Side-chain preferences of a minibinder against an ABM domain-containing protein

The target is an ABM domain-containing protein from Sphingomonadales, possibly one domain of it: MIAVIMHFRTKPDKTERFVELATQLQADVRANEPDTLHFQILRSPEDPNVFAFYETFRDRAAQKAHAQMPYHVAMSDEGWSCIDGDVDIRSFDLLGEPHVKGVHA

The starting binder has 80 residues: GPFAFLRSPALKELLAARRKRYSGSPLIGALITELQRLVALARVAFEDEDDLQRALEYFQQVAYVRRALDRAVEEEEARR

A model of the two together, with the target as the first chain:
Amino acid sequence: MIAVIMHFRTKPDKTERFVELATQLQADVRANEPDTLHFQILRSPEDPNVFAFYETFRDRAAQKAHAQMPYHVAMSDEGWSCIDGDVDIRSFDLLGEPHVKGVHA
Amino acid sequence: GPFAFLRSPALKELLAARRKRYSGSPLIGALITELQRLVALARVAFEDEDDLQRALEYFQQVAYVRRALDRAVEEEEARR
């Protein structure tokens, strides 16, 4: 299982538009991507223009499918236009099975 | 994740429009060409080679060149 963590800052005048795009994408991923195990937008409590994505995938095939989803592709250019400066993107393997409240049997 | 950008039809359309609108700027033309090259390399690394580390490296260069292109367009518009 693969984790990707993106950490970045938005342009201040684009922050609320970015939140709209990111929260819609989060909803679409939840509805359509059973092999994207987690997809969560995060906002810094210290700087309202600082965000992270927390993303986990079953495997590389799931990660590729996520990148090709029409709703994701359609919003991607506008989403990136909201970002200010460099983006920190890091990939990890999960150690053990993921736990999410309400998904335990 | 960051890789949906590599397939953006909106980006393709934007770059075509900018190439036409700013045809008198060799800098903007060169930045568009470099951006298109890097996007193709990132997509090959991500989709065909399964080389996630290289895809991330190319994507960071895509982000850098995109910012340089946006700045060059803003400067050209300021001259008009």

The site spans the target's helical residues from Arg60 to Ser81, strand residues including Met6 and Ile89, and the loop around Gly85. The binder meets it mainly through helices 1, 3 and 4. All structures and changes in binding described here are computed, and none has been checked by measurement. Every mutation is in the binder, and the starting design is the first lead.

1. Asparagine in place of Ala4 and tyrosine in place of Leu11 give a binder predicted to be on par with the current lead, which stays. Asn4 trades target Ala67 and Val73 for Ser76 and hydrogen bonds to Trp80 and the His72 backbone. Tyr11 engages target Asp77, but binder Phe5 and Arg7 lose packing, perhaps cancelling the gains.

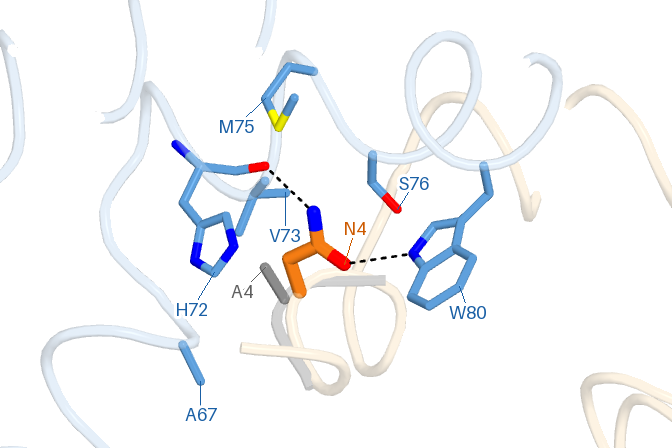
Asparagine (orange) in place of Ala4 (gray), with target residues including His72 and Trp80 in blue. Dashes in these pictures mark polar contacts in a single prediction; a bond that most other predictions lack is treated as absent in the text.

2. Bearing phenylalanine in place of Ala4 and isoleucine in place of Gln60, the binder is predicted to bind less strongly. The new ring in helix 1 leaves target Ala67 and Val73 for Ser76 and Trp80. In helix 4, isoleucine cannot replace glutamine's hydrogen bond to the target's Val87 backbone. Either change could be responsible.

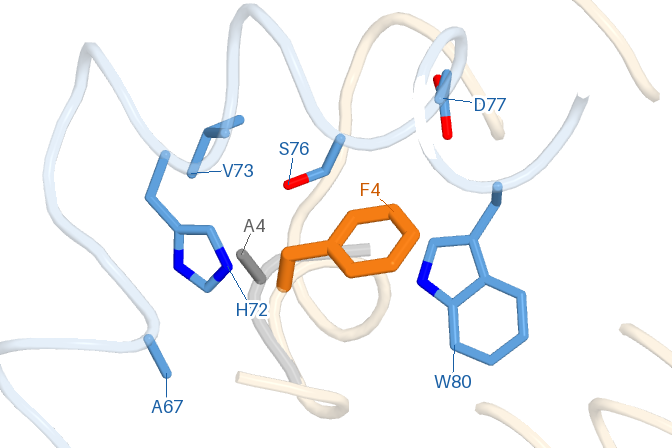
Phenylalanine in place of Ala4, with target His72, Ser76 and Trp80.

3. For serine in place of Pro2 and tyrosine in place of Asp50, predicted binding deteriorates sharply. In the lead, Pro2 nestles against target Met6, Trp80 and Ile89, while the loop residue Asp50 pairs with target Arg60 and Lys64. The variant cannot be placed reliably, plausibly because hydrophobic packing and charge pairing are removed together.

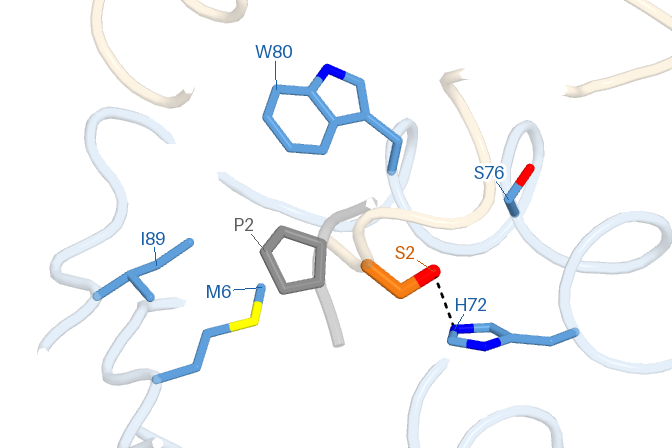
Serine in place of Pro2, with target Met6, Trp80 and Ile89.

4. With lysine in place of Gln60 and isoleucine in place of Val62, binding is expected to be maintained, and the lead stays. Position 62 has no lasting target contact either way. Lys60 gives up the hydrogen bond to target Val87, which suggests that this bond is dispensable.

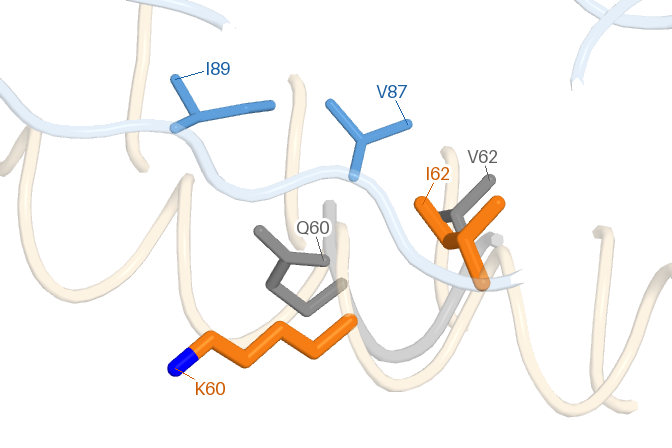
Lysine in place of Gln60 and isoleucine in place of Val62, with target Val87 and Ile89.

5. Arginine in place of Leu14 and tyrosine in place of Arg66 give a better predicted binder, which becomes the current lead. The salt bridge to target Asp77 passes from position 66 in helix 4 to position 14 in helix 2, where leucine only grazed it. Tyr66 lightly brushes target Asp77, Trp80 and Ser81. Helix 2 may be a better home for the charge, though neither mutation is tested alone.

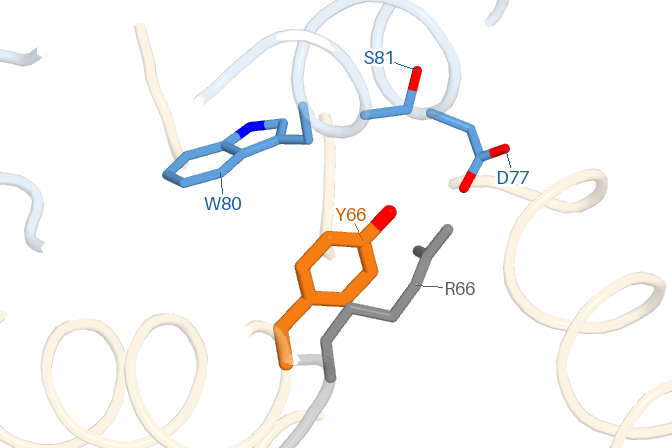
Tyrosine in place of Arg66, with target Asp77, Trp80 and Ser81.

6. Carrying valine in place of Ala4, the binder is modelled as binding less strongly. Valine keeps alanine's contacts with target Ala67, His72 and Val73 and adds Ser76. However, binder Phe5 loses target Ser76 and Asp77, and binder Arg7 loses target Val73, so the branched side chain probably unseats its neighbours.

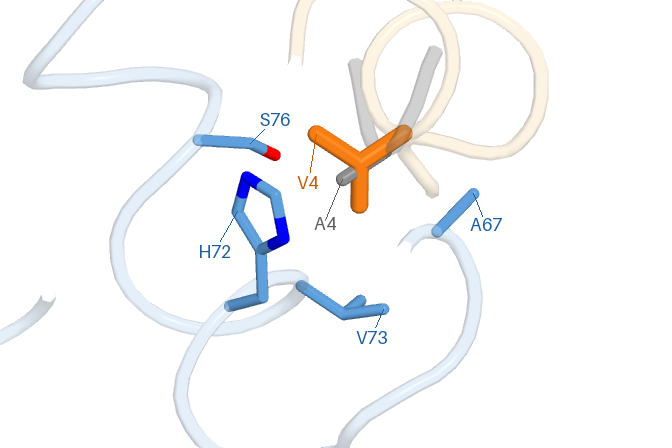
Valine in place of Ala4, with target Ala67, His72, Val73 and Ser76.

7. For leucine in place of Pro2 and tryptophan in place of Ala4, computed binding deteriorates greatly. Leu2 keeps target Ile89 but loses Met6, while Trp4 leaves target Ala67 and Val73 for Phe53, Met75 and Ser76. Binder Phe5, Arg7 and Phe59 all shed contacts, suggesting that the added bulk shifts how the binder sits.

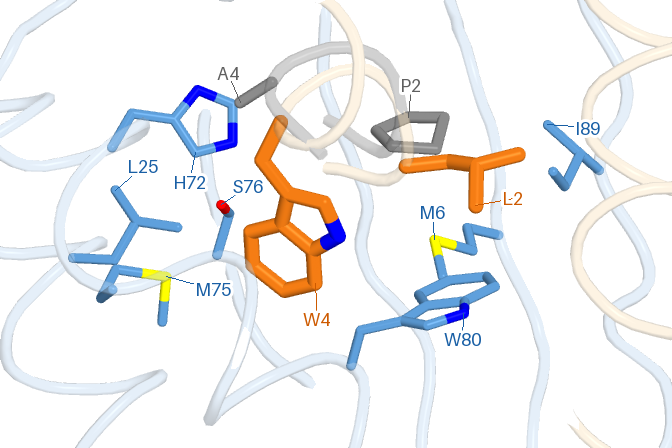
Tryptophan in place of Ala4 and leucine in place of Pro2, with target Met6, His72 and Ile89.

8. With histidine in place of Ser8, predicted binding is reduced. This loop serine only skims the surface, whereas histidine rests against target Val73, Ala74 and Asp77. Binder Ala10 loses target Asp77 and binder Ala63 gains target Trp80, so the contacts offer no clear explanation.

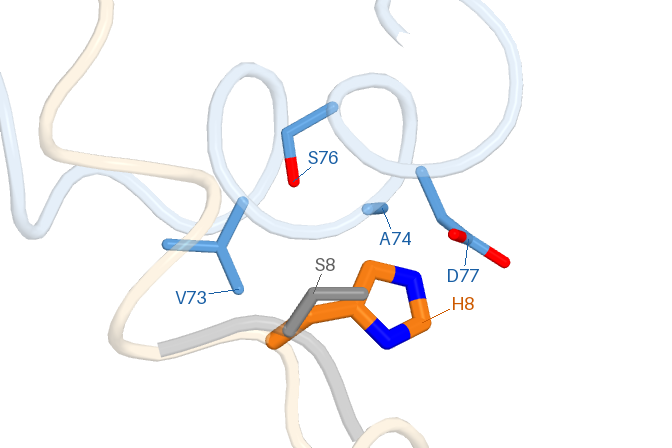
Histidine in place of Ser8, with target Val73, Ala74 and Asp77.

9. Asparagine in place of Phe5 and threonine in place of Phe46 give a far poorer predicted binder. In the lead, Phe5 covers target Ser76, Asp77 and Trp80, and Phe46 in helix 3 lies against target Arg60, Gln63, Lys64 and Ala67. No dependable bound structure emerges, perhaps because small polar groups cannot cover those surfaces.

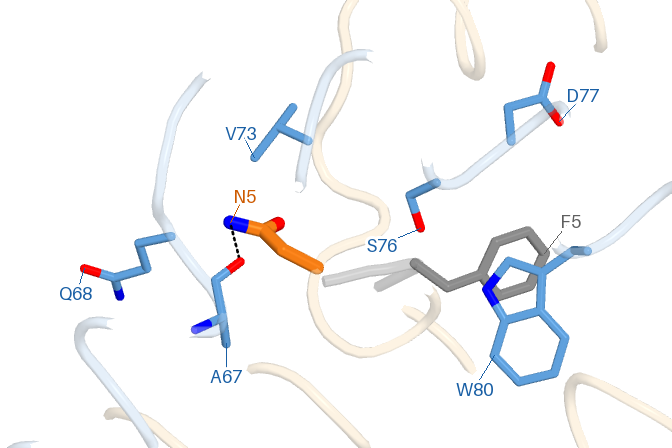
Asparagine in place of Phe5, with target Ser76, Asp77 and Trp80.

10. Bearing serine in place of Arg7 and glutamine in place of Phe46, the binder is expected to bind less strongly. Ser7 gives up most of arginine's packing against target Gln68 and Val73. Gln46 keeps its backbone hydrogen bond to target Arg60 and adds a bond to Gln63, but the ring's broad contact is gone. One new hydrogen bond apparently cannot repay these losses.

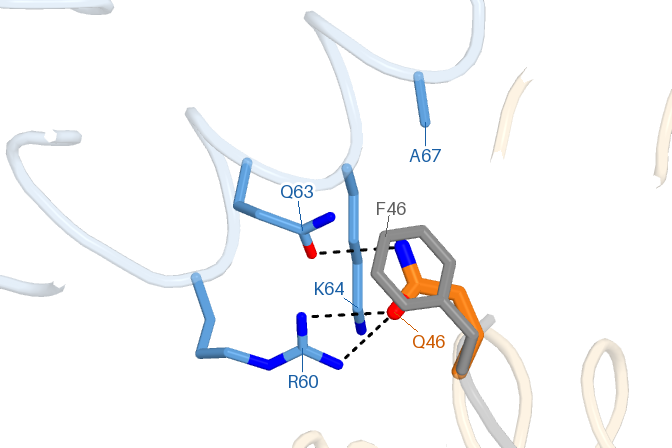
Glutamine in place of Phe46, with target Arg60, Gln63 and Lys64.

11. For tryptophan in place of Ala4 and serine in place of Tyr66, modelled binding deteriorates. Trp4 takes over target Ser76, Asp77 and Trp80, exactly the residues binder Phe5 loses, so the two rings seem to compete. Ser66 also lacks tyrosine's light contacts.

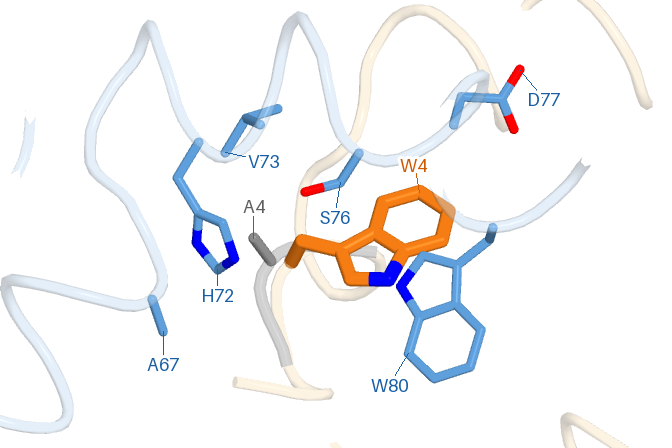
Tryptophan in place of Ala4, with target Ser76, Asp77 and Trp80.

12. With arginine in place of both Phe3 and Phe46, predicted binding is greatly reduced. In the lead, Phe3 only brushes target Gln63 and Ala67, while Phe46 lies across that patch. The variant has no trustworthy placement, but lost packing and repulsion from target Arg60 and Lys64 are plausible causes.

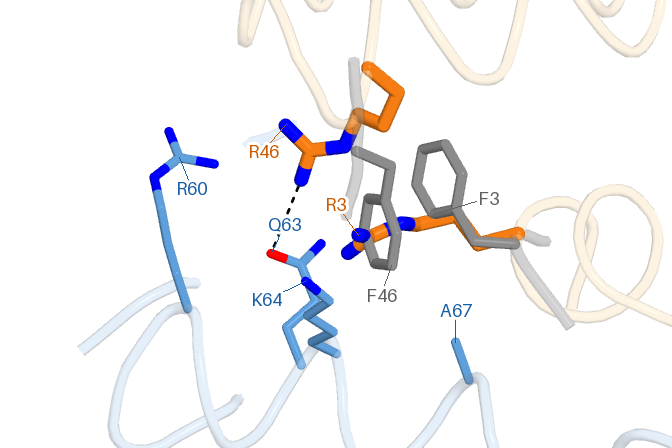
Arginine in place of Phe46 and Phe3, with target Arg60, Gln63, Lys64 and Ala67.

13. Arginine in place of Tyr66 and serine in place of Arg67 give a better predicted binder, now the current lead. Where tyrosine made only light contact, Arg66 lies against target Trp80 and hydrogen bonds to the backbones of Trp80 and Ile83. Ser67 still touches target Gly85 but drops the salt bridge to Asp86, which therefore seems unnecessary.

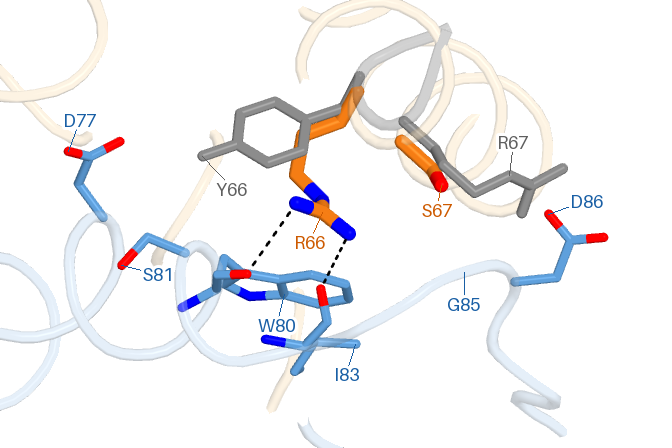
Arginine in place of Tyr66 and serine in place of Arg67, with target Trp80, Ile83, Gly85 and Asp86.

14. Carrying leucine in place of Phe5 and tyrosine in place of Arg66, the binder is predicted to bind more strongly and takes the lead. Leu5 keeps phenylalanine's partners. Tyr66 loses arginine's hydrogen bonds, but this time it packs against target Trp80 and Ser81 and bonds to the Asp77 side chain and the Asp77 and Ser81 backbones. Smaller residues at binder positions 5 and 67 may let it settle closer.

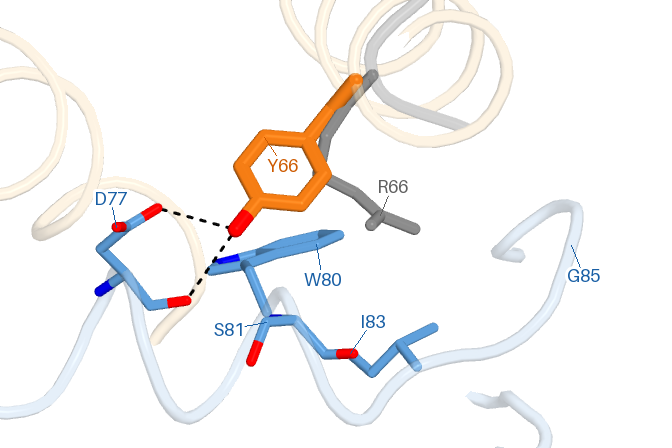
Tyrosine in place of Arg66, with target Asp77, Trp80 and Ser81.

15. For isoleucine in place of Leu56, computed binding persists essentially unchanged, so leucine stays. This helix 4 position keeps target Ile89 and loses Ser91, while binder Ala63 gains target Val87. Either aliphatic shape appears to suit the strand.

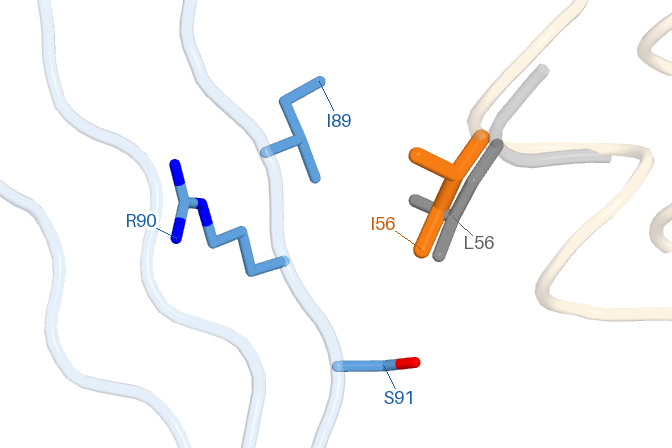
Isoleucine in place of Leu56, with target Ile89 and Ser91.

16. With methionine in place of Phe59, predicted binding is enhanced, and this variant becomes the current lead. Met59 keeps target Trp80 but loses Ile89. Further along helix 4, Ala63 gains target Val87 and Ser67 hydrogen bonds to the target's Gly85 backbone, suggesting that the flexible side chain lets the helix seat better.

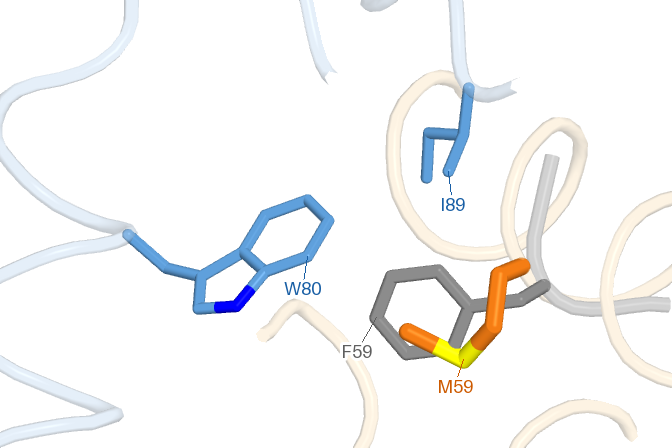
Methionine in place of Phe59, with target Trp80 and Ile89.

17. Methionine in place of Ser8 and valine in place of Leu52 give a far poorer predicted binder. Met8 presses against target Val73 and Asp77, while binder Leu5 and Leu11 lose that aspartate. In helix 4, the shorter Val52 keeps target Arg60 but misses Gln63 and Ser91. Crowding at one position and lost reach at the other may both contribute.

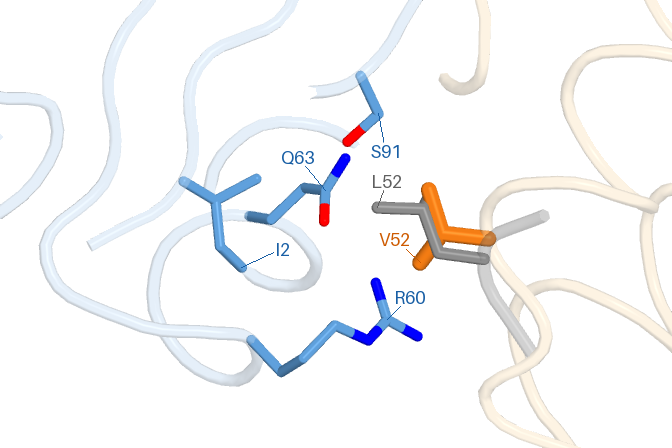
Valine in place of Leu52, with target Arg60, Gln63 and Ser91.

The best design overall is variant 16, predicted to bind far better than the start: GPFALLRSPALKERLAARRKRYSGSPLIGALITELQRLVALARVAFEDEDDLQRALEYMQQVAYVYSALDRAVEEEEARR

It carries leucine in place of Phe5, arginine in place of Leu14, methionine in place of Phe59, tyrosine in place of Arg66 and serine in place of Arg67. Its interface is modelled with confidence.

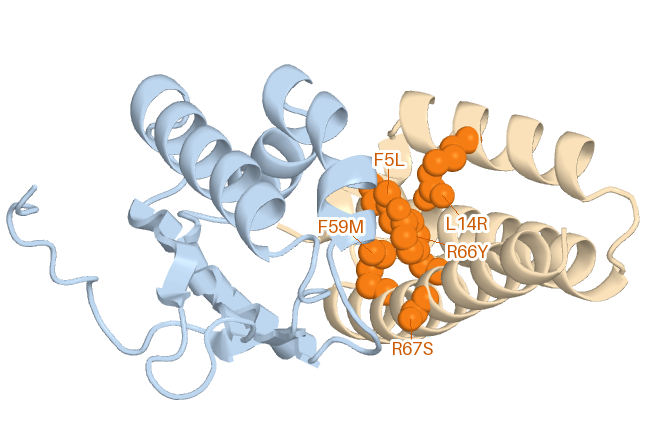
The final complex, with the target pale blue, the binder pale orange and side chains that differ from the start as orange spheres.

The predictions favor a binder that surrounds target Trp80 with leucine at position 5, flexible methionine at 59 and tyrosine at 66, although arginine can also serve at 66. They also favor arginine at 14 facing target Asp77 and a small serine at 67 beside target Gly85. Of these, only Met59 is tested alone.

The favored designs keep Gly1, whose backbone bonds to target Glu55, His66 and His72, along with compact Pro2 and Ala4. They present aromatic Phe46 and acidic Asp50 to target Arg60 and Lys64, and aliphatic side chains at 52 and 56 to the target strand bearing Ile89 and Ser91.

The predictions argue against larger hydrophobic residues at position 4 and larger side chains at 8. From paired mutations only, they also discourage replacing Pro2 or Asp50, shortening Leu52, or putting a polar or positive residue at 46.